A histidine at the end of a helix, able both to hydrogen-bond and to offer a flat ring to its neighbours, marks this site on a Bacillus peptide ABC transporter ATP-binding protein. The binder is an antibody Fv. All structures and binding effects here are model predictions, and experiments might show otherwise.

Target sequence: MKQKVQYDYLFEDELSKNVINDLGGQFKLIFDDFDKNGYLTIYQNKKELEMFLGNHVTTTELANEFTSDYFSTNKNYKVTYKSKPSLFNYERPRTVTKVKKGLFLVKQNDLILEFKYVPEIDGFRISEITYLK

Starting Fv: VH: QVQLQESGPGLVKPSETLSLTCTVSGFSISIAYLHWVRQAPGKGLEWLGVIIVGVRTVYNTPFTSRLTISVDTSKNQFSLKLSSVTAADTAVYYCARQLDSYFAHWGQGTLVTVSS VL: EIVLTQSPDFQSVTPKEKVTITCRASQSILSSLHWYQQKPDQSPKLLIKHASLLQSGIPSRFSGSGSGTDFTLTINSLEAEDAATYYCQQQLGLRATFGQGTKLEIK

Structure prediction before any mutation:
């Protein structure tokens, strides 16, 4: 009986292509959302961006680190970016590696995204970003 | 377990303010994305707005002049006020909690009728 | 604003048949499209998240597919209890939108 074949693939199937694209793609969508003056349009302040990331895309710790590293608020209380990191491109191939149950690495070029299963939301969050040289 | 429950008057007179409260439990209201969604009889779901607690509110465009969403974290409640109501505002009103980009938890809904 | 257009608006269906409902977005929403079931006098119930991920407790006869702008909900062997209205929903940023709904009735 081929019982649990679906469960034997669950961790790769549980980190689906759609989740990788939807979560990883958020970083590109954020950097695509700056107006011609260089201001973020969807999120009015850096705290709003941090809360969105930490609640919906990343772990809380990564959200704080990422927003601190790459964004600032100017004199007019608008959000600008300090620098633009390498961004996951959901339209291009990548390598998915299962480290253990509920923990996956997604590599694209010099970028590695760590995906961690979070039981409280029955879903994944990006828990670490690594930039290779 | 996560629970949301709407409460408020089921009948509101035209031109008055519709006021509803959603009482929540089972999650921290202080970091929540909390929505109001309504459904007129026989019609589809209509998103009204969201409160990003501690940050700001975002309203659906047709409602920006009439709608106020607020929160009282000490009571685990968030509220909707819709001013200058007409018969077109008769609907079942739902509160909902967002996880990710979807509405994971819904209240049972409360019918509000706008009538003389 | 991102508009979601469902098809069909209404479908009368026979038990055990395969049913397909579509949702088209006015611009790419990646795979961030979610499906809900609403039975009469009930609140919506989440069925599928991220286009294809079945919510816990939902029967495996429900499945979803698609990405970008074109999405499909499939019921592979319709049960009588599946008579309901189905909605797609997105929230790529801070504003949510719903499709207009697809009502399924049993013949």
């Amino acid at each position: 009986m081929k019982q649990k074949v679906q469960y034997d693939y669950l961790f790769e199937d549980e980190l689906s292509k759609n989740v990788i694209n939807d979560l990883g793609g958020q970083f590109k969508l954020i950097f695509d959302d700056f107006d011609k003056n260089g201001y973020l349009t969807i999120y009015q302040n850096k705290k709003e961006l941090e809360m969105f990331l930490g609640n919906h895309v990343t772990t809380t710790e990564l959200a704080n680190e990422f927003t601190s590293d790459y964004f600032s608020t100017n004199k007019n209380y608008k959000v600008t970016y300090k620098s633009k990191p390498s961004l996951f491109n959901y339209e291009r191939p990548r390598t998915v590696t299962k480290v253990k149950k509920g923990l996956f690495l997604v590599k694209q070029n010099d970028l590695i995204l760590e995906f961690k299963y979070v039981p409280e939301i029955d879903g994944f969050r990006i828990s670490e970003i690594t930039y290779l040289k | 377990q996560v629970q949301l429950q709407e409460s408020g008057p089921g009948l509101v007179k035209p031109s008055e303010t519709l006021s509803l409260t959603c009482t929540v439990s089972g999650f921290s209201i202080s970091i929540a994305y909390l929505h109001w969604v309504r459904q007129a009889p026989g019609k589809g779901l209509e998103w009204l707005g969201v409160i990003i607690v501690g940050v700001r509110t975002v309203y659906n465009t047709p409602f920006t002049s009439r709608l106020t969403i607020s929160v009282d974290t000490s009571k685990n409640q968030f509220s909707l006020k819709l001013s200058s109501v007409t018969a077109a505002d008769t609907a079942v009103y739902y509160c909902a909690r967002q996880l990710d980009s979807y509405f994971a938890h819904w209240g049972q809904g409360t019918l509000v009728t706008v009538s003389s | 604003e991102i508009v979601l257009t469902q098809s069909p608006d209404f479908q009368s269906v026979t038990p055990k048949e395969k049913v397909t409902i579509t949702c088209r977005a006015s611009q790419s929403i990646l795979s961030s499209l979610h499906w809900y079931q609403q039975k009469p006098d009930q609140s919506p119930k989440l069925l599928i998240k991220h286009a294809s991920l079945l919510q816990s407790g939902i029967p495996s006869r429900f499945s979803g597919s698609g990405s970008g702008t074109d999405f499909t909900l499939t019921i592979n062997s319709l049960e009588a209890e599946d008579a309901a209205t189905y909605y797609c929903q997105q929230q790529l940023g801070l504003r949510a939108t719903f499709g207009q709904g697809t009502k399924l009735e049993i013949k």

That histidine is His56. Binder residues are always marked heavy or light, and unmarked residues belong to the target. Numbering runs sequentially along each chain, following no antibody scheme.

## Candidate 1

Heavy V55T with heavy D100L is predicted to bind worse. Heavy Val55 in CDR-H2 rests against Glu48 and Met51, while heavy Asp100 in CDR-H3 forms a salt bridge with Arg125. Leucine cannot keep that charge pairing, but the variant has no reliable placement, leaving the cause open.

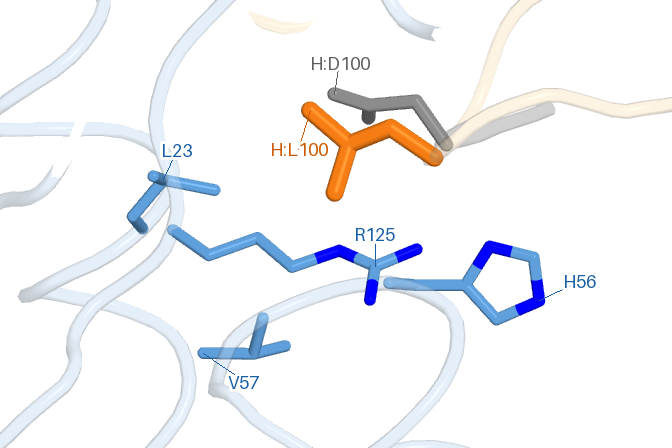
Heavy D100L is shown with the old side chain gray, the new one orange, and target Leu23, His56, Val57 and Arg125 blue. Each close-up shows one of several predicted models, with close polar atoms joined by dashes; a bond that most other predictions lack is treated as absent in the text.

## Candidate 2

With heavy I52L and light L92F, predicted affinity is neither gained nor lost. Contact shifts from Glu48 to Met51 at heavy 52, and from Leu29 to Ile42 at light 92. Both side chains remain hydrophobic and seem simply to trade partners. The starting design stays.

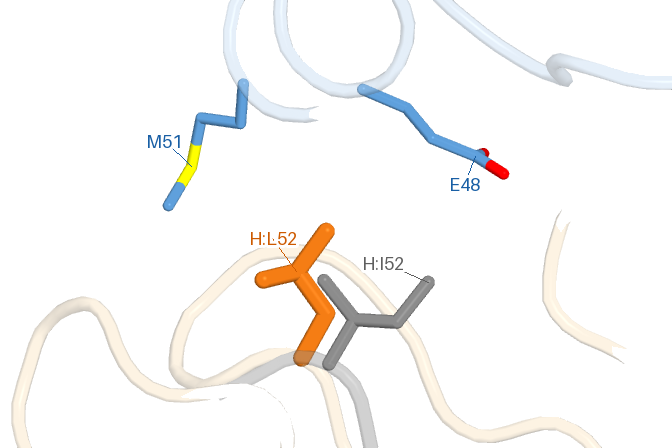
Heavy I52L appears beside Glu48 and Met51.

## Candidate 3

Compared with the best design so far, heavy Q98S with light L30Q is predicted to reduce affinity. Heavy Gln98 lies against His56, and light Leu30 in CDR-L1 covers Asp22, Gly25, Leu29 and Tyr90. Polar glutamine may suit that largely nonpolar patch poorly, though the new arrangement is uncertain.

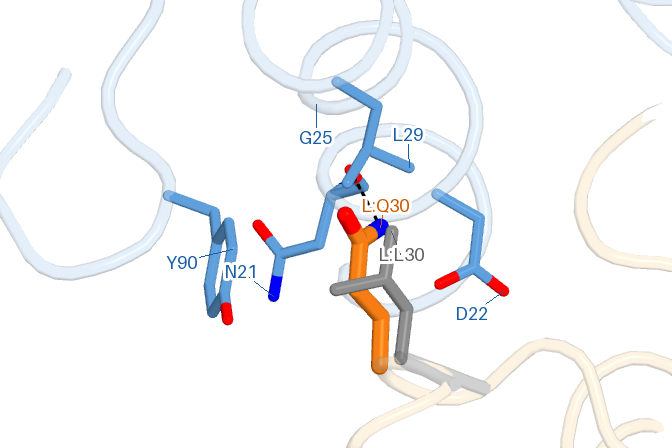
Light L30Q is drawn with Asp22, Gly25, Leu29 and Tyr90.

## Candidate 4

The modelled effect of light S32R with light A51L is detrimental. Light Ser32 hydrogen-bonds through its backbone to Asp22, and light Ala51 just grazes Asn18. Larger side chains may crowd this close approach to the helix, but no dependable structure confirms it.

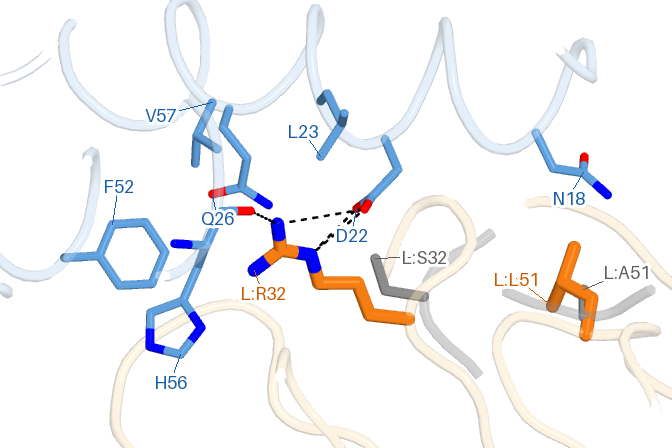
Light S32R and A51L appear with target residues including Asn18, Asp22 and Gln26.

## Candidate 5

In the heavy Y33F variant, predicted recognition of the target improves. Removing the hydroxyl in CDR-H1 gives up a hydrogen bond to the Phe52 backbone, but the ring now meets Met51 and Phe52 as well as Asn55 and His56. Nonpolar contact appears to be worth more here than that bond. The light Leu92 backbone also gains a hydrogen bond to Gln26. This substitution is carried forward.

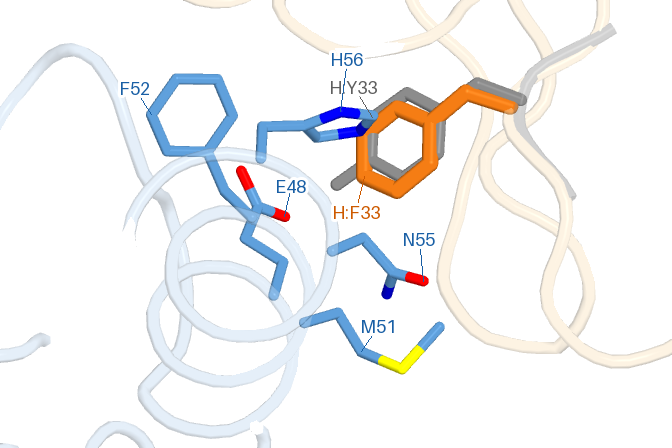
Heavy Y33F is shown among Met51, Phe52, Asn55 and His56.

## Candidate 6

For heavy F33H, the prediction is worse binding. The new histidine touches and hydrogen-bonds to His56, but lets go of Met51, Phe52 and Asn55. Again, a polar bond seems a poor exchange for broad ring contact.

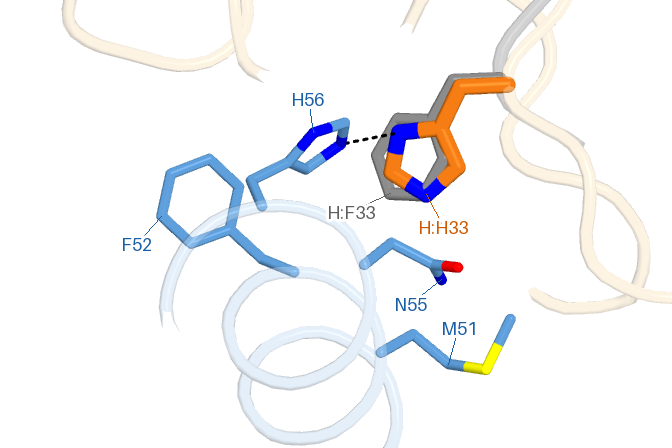
Heavy F33H is drawn with Met51, Phe52, Asn55 and His56.

## Candidate 7

As a result of light L92F alone, computed affinity is about unchanged. This CDR-L3 position gives up its Leu29 contact and its backbone hydrogen bond to Gln26 for contact with Ile42, which heavy Arg56 and light Leu94 both release. The exchange appears even, and leucine stays.

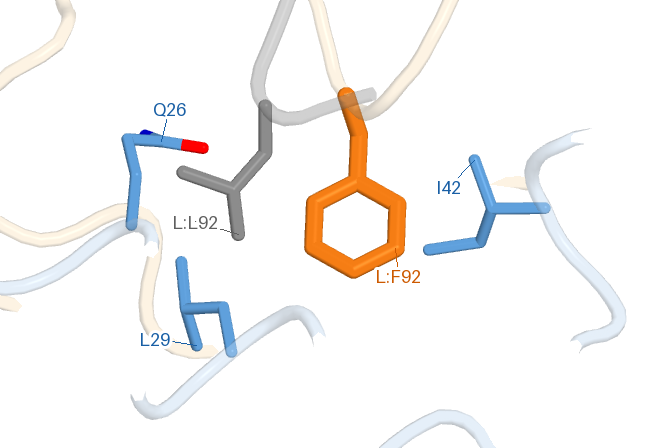
Light L92F appears with Gln26, Leu29 and Ile42.

## Candidate 8

Heavy L99K with light S32N is predicted to reduce affinity sharply. Heavy Leu99 only brushes His56, whereas light Ser32 now bonds to Asp22 through both backbone and side chain. Disturbing that fit or burying a lysine could each be costly, and the variant cannot be placed well enough to say which.

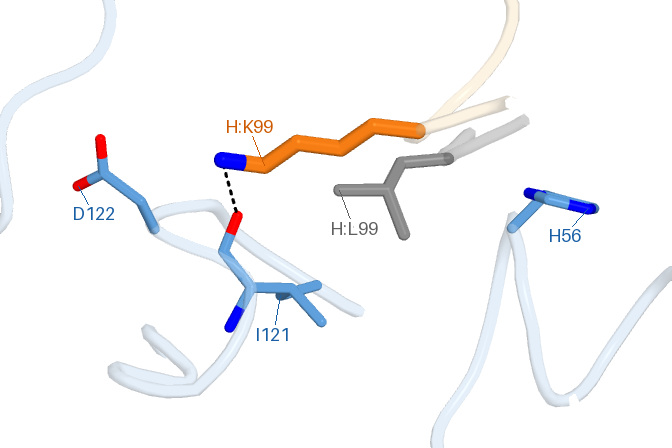
Heavy L99K is shown near His56, Ile121 and Asp122.

## Candidate 9

The expected effect of light H50Y with light S56K is strongly detrimental. Light His50 in CDR-L2 hydrogen-bonds to Asn18 and Asp22 and lies against Val19, while light Ser56 has no lasting contact. That makes the bulkier tyrosine the likelier cause, although the new contacts are unresolved.

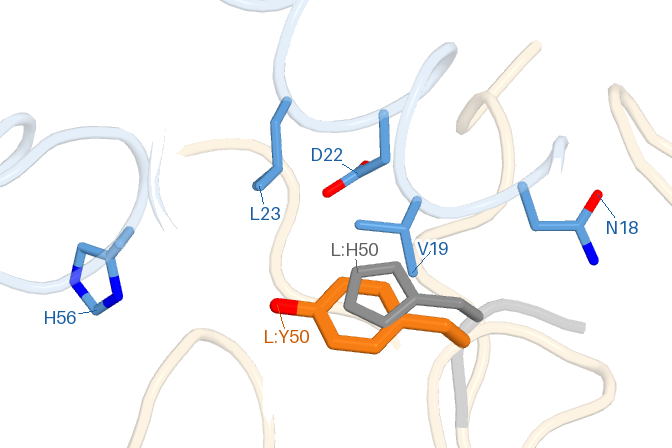
Light H50Y is drawn with Asn18, Val19, Asp22, Leu23 and His56.

## Candidate 10

In the variant with heavy I31F and light L53F, modelled recognition is far poorer. Heavy 31 remains peripheral, while light Phe53 keeps Ser16 and adds Phe11 and Val19. Light Ser32 loses its side-chain bond to Asp22, which may matter, but the contacts do not readily explain so large a drop.

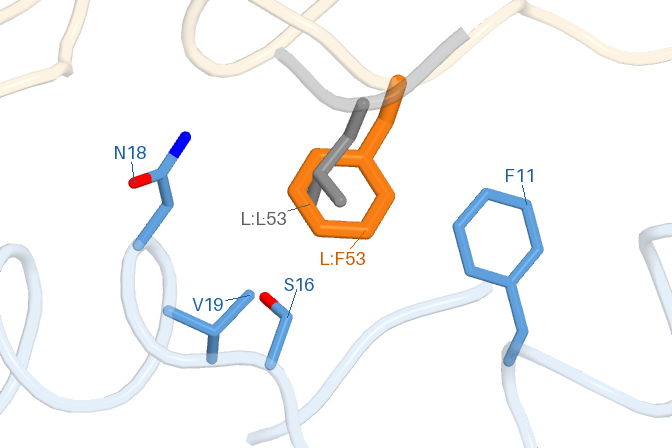
Light L53F appears among Phe11, Ser16, Asn18 and Val19.

## Candidate 11

Adding light S31N should make binding much weaker. Light Ser31 sits against Asn18 and hydrogen-bonds to it, while its backbone bonds to Asp22. The variant finds no convincing position on the target. Since asparagine is also polar, serine's small size and bonding geometry are probably what count.

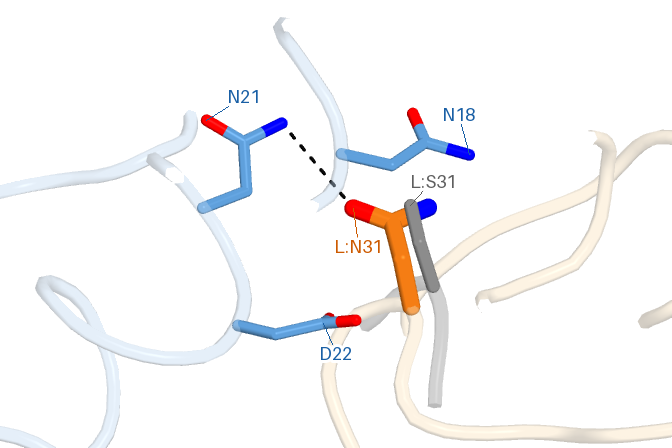
Light S31N is shown beside Asn18, Asn21 and Asp22.

## Candidate 12

For heavy I52D with heavy R56T, the prediction is little difference. Heavy Arg56 gives up its salt bridge with Glu48 and its bond to the Ile42 backbone. The binder shifts, and both new residues lie against Met51. Fresh contacts, including heavy Val58 with Met51 and light Gln91 with His56, may compensate. Neither substitution is kept.

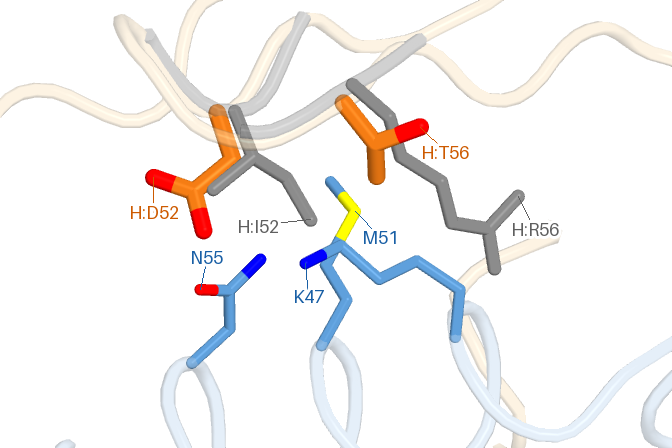
Heavy R56T and I52D appear near Lys47, Met51 and Asn55, with the old binder laid onto the new pose.

## Candidate 13

As a result of heavy D100Q and light S52D, predicted affinity rises greatly. Heavy Asp100, by now without its salt bridge, offers only a backbone hydrogen bond to His56. Glutamine keeps this, adds bonds to the backbones of His56 and Phe124, and nestles against His56 and Ile121. Unlike a carboxylate, its amide can donate hydrogen bonds.

Light 52 bonds to Asn18 before and after, so the glutamine is the more plausible source of the gain, though it is not tested alone. Both substitutions are carried forward.

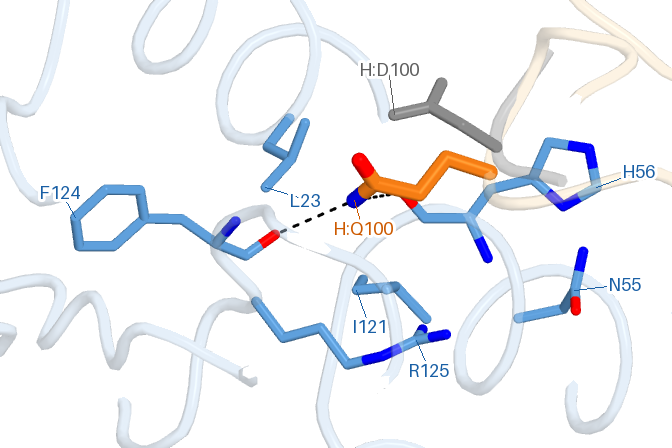
Heavy D100Q is drawn with target residues including His56, Ile121, Phe124 and Arg125.

## Candidate 14

Compared with the best design so far, heavy Q98P with light Q55M is predicted to enhance affinity. Heavy 98 loses a hydrogen bond to His56, and neither new residue touches the target consistently. Meanwhile, light Gln91 gains a bond to His56 and heavy Phe33 renews contact with Phe52. Proline might stiffen CDR-H3 in a useful shape, but any such indirect effect is conjecture. Both substitutions are kept.

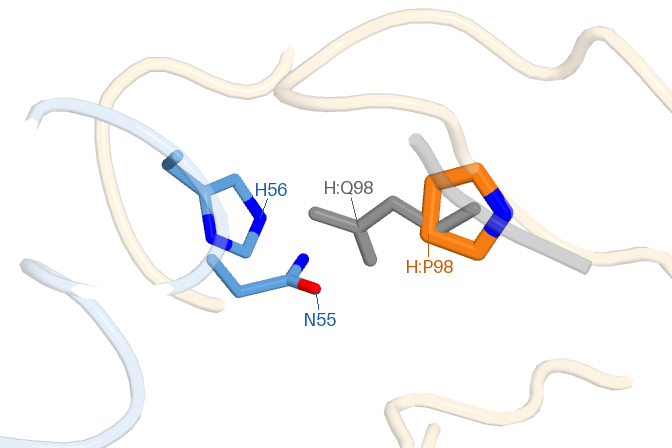
Heavy Q98P appears near Asn55 and His56.

## Candidate 15

The computed effect of heavy F33V is severely detrimental. Phenylalanine spans Met51, Phe52, Asn55 and His56, whereas valine reaches only Asn55. Hydrophobicity without the ring's reach appears insufficient.

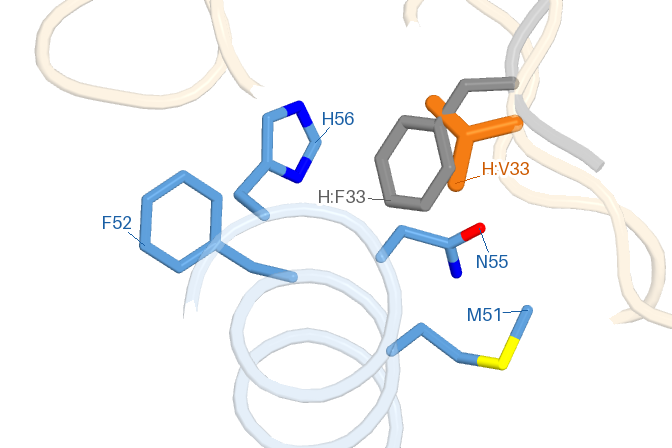
Heavy F33V is shown with Met51, Phe52, Asn55 and His56.

## Candidate 16

Adding heavy F33Y and heavy R56K should make binding weaker. Lysine keeps the Glu48 salt bridge but loses Gln44. Tyrosine again bonds to the Phe52 backbone instead of resting against that residue, and light Leu94 loses Phe52 too. This agrees with candidate 5, although lysine may share the cost.

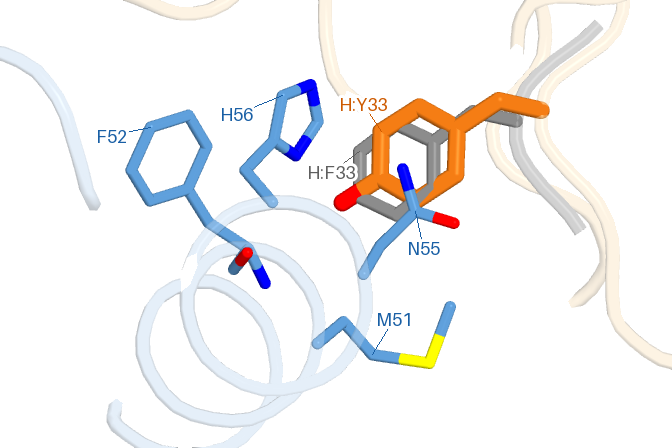
Heavy F33Y is drawn beside Met51, Phe52, Asn55 and His56.

## The resulting design

Candidate 14 is the best overall and is predicted to bind far better than the start. It carries heavy Y33F, Q98P and D100Q, and light S52D and Q55M.

Final Fv: VH: QVQLQESGPGLVKPSETLSLTCTVSGFSISIAFLHWVRQAPGKGLEWLGVIIVGVRTVYNTPFTSRLTISVDTSKNQFSLKLSSVTAADTAVYYCARPLQSYFAHWGQGTLVTVSS VL: EIVLTQSPDFQSVTPKEKVTITCRASQSILSSLHWYQQKPDQSPKLLIKHADLLMSGIPSRFSGSGSGTDFTLTINSLEAEDAATYYCQQQLGLRATFGQGTKLEIK

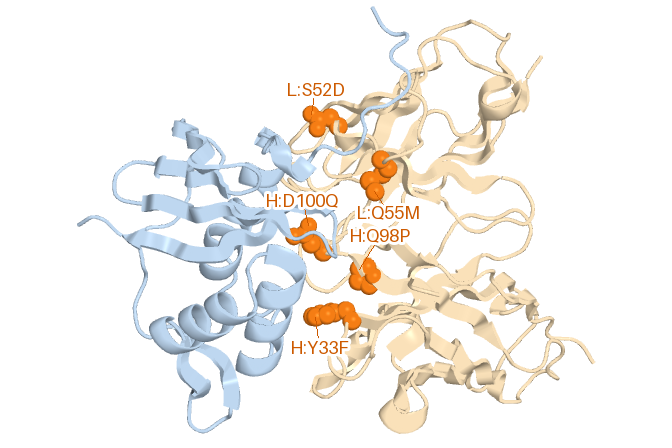
The whole complex shows the target pale blue and the binder pale orange, with side chains that differ from the start as orange spheres.

On the heavy chain, the predictions favor phenylalanine at position 33, spread across Met51, Phe52, Asn55 and His56, over tyrosine, histidine or valine. They also favor glutamine at heavy 100, bonding to the target's backbone, and proline at heavy 98, though each is assessed only alongside another substitution.

On the light chain, they favor keeping small serines at 31 and 32 and histidine at 50 around Asn18 and Asp22, with hydrophobic light Leu30 alongside. Extra bulk around these polar contacts is best avoided, with the clearest evidence at light 31. Light 92 accepts leucine or phenylalanine, and heavy 52 and 56 tolerate being changed together, so the Glu48 salt bridge appears replaceable.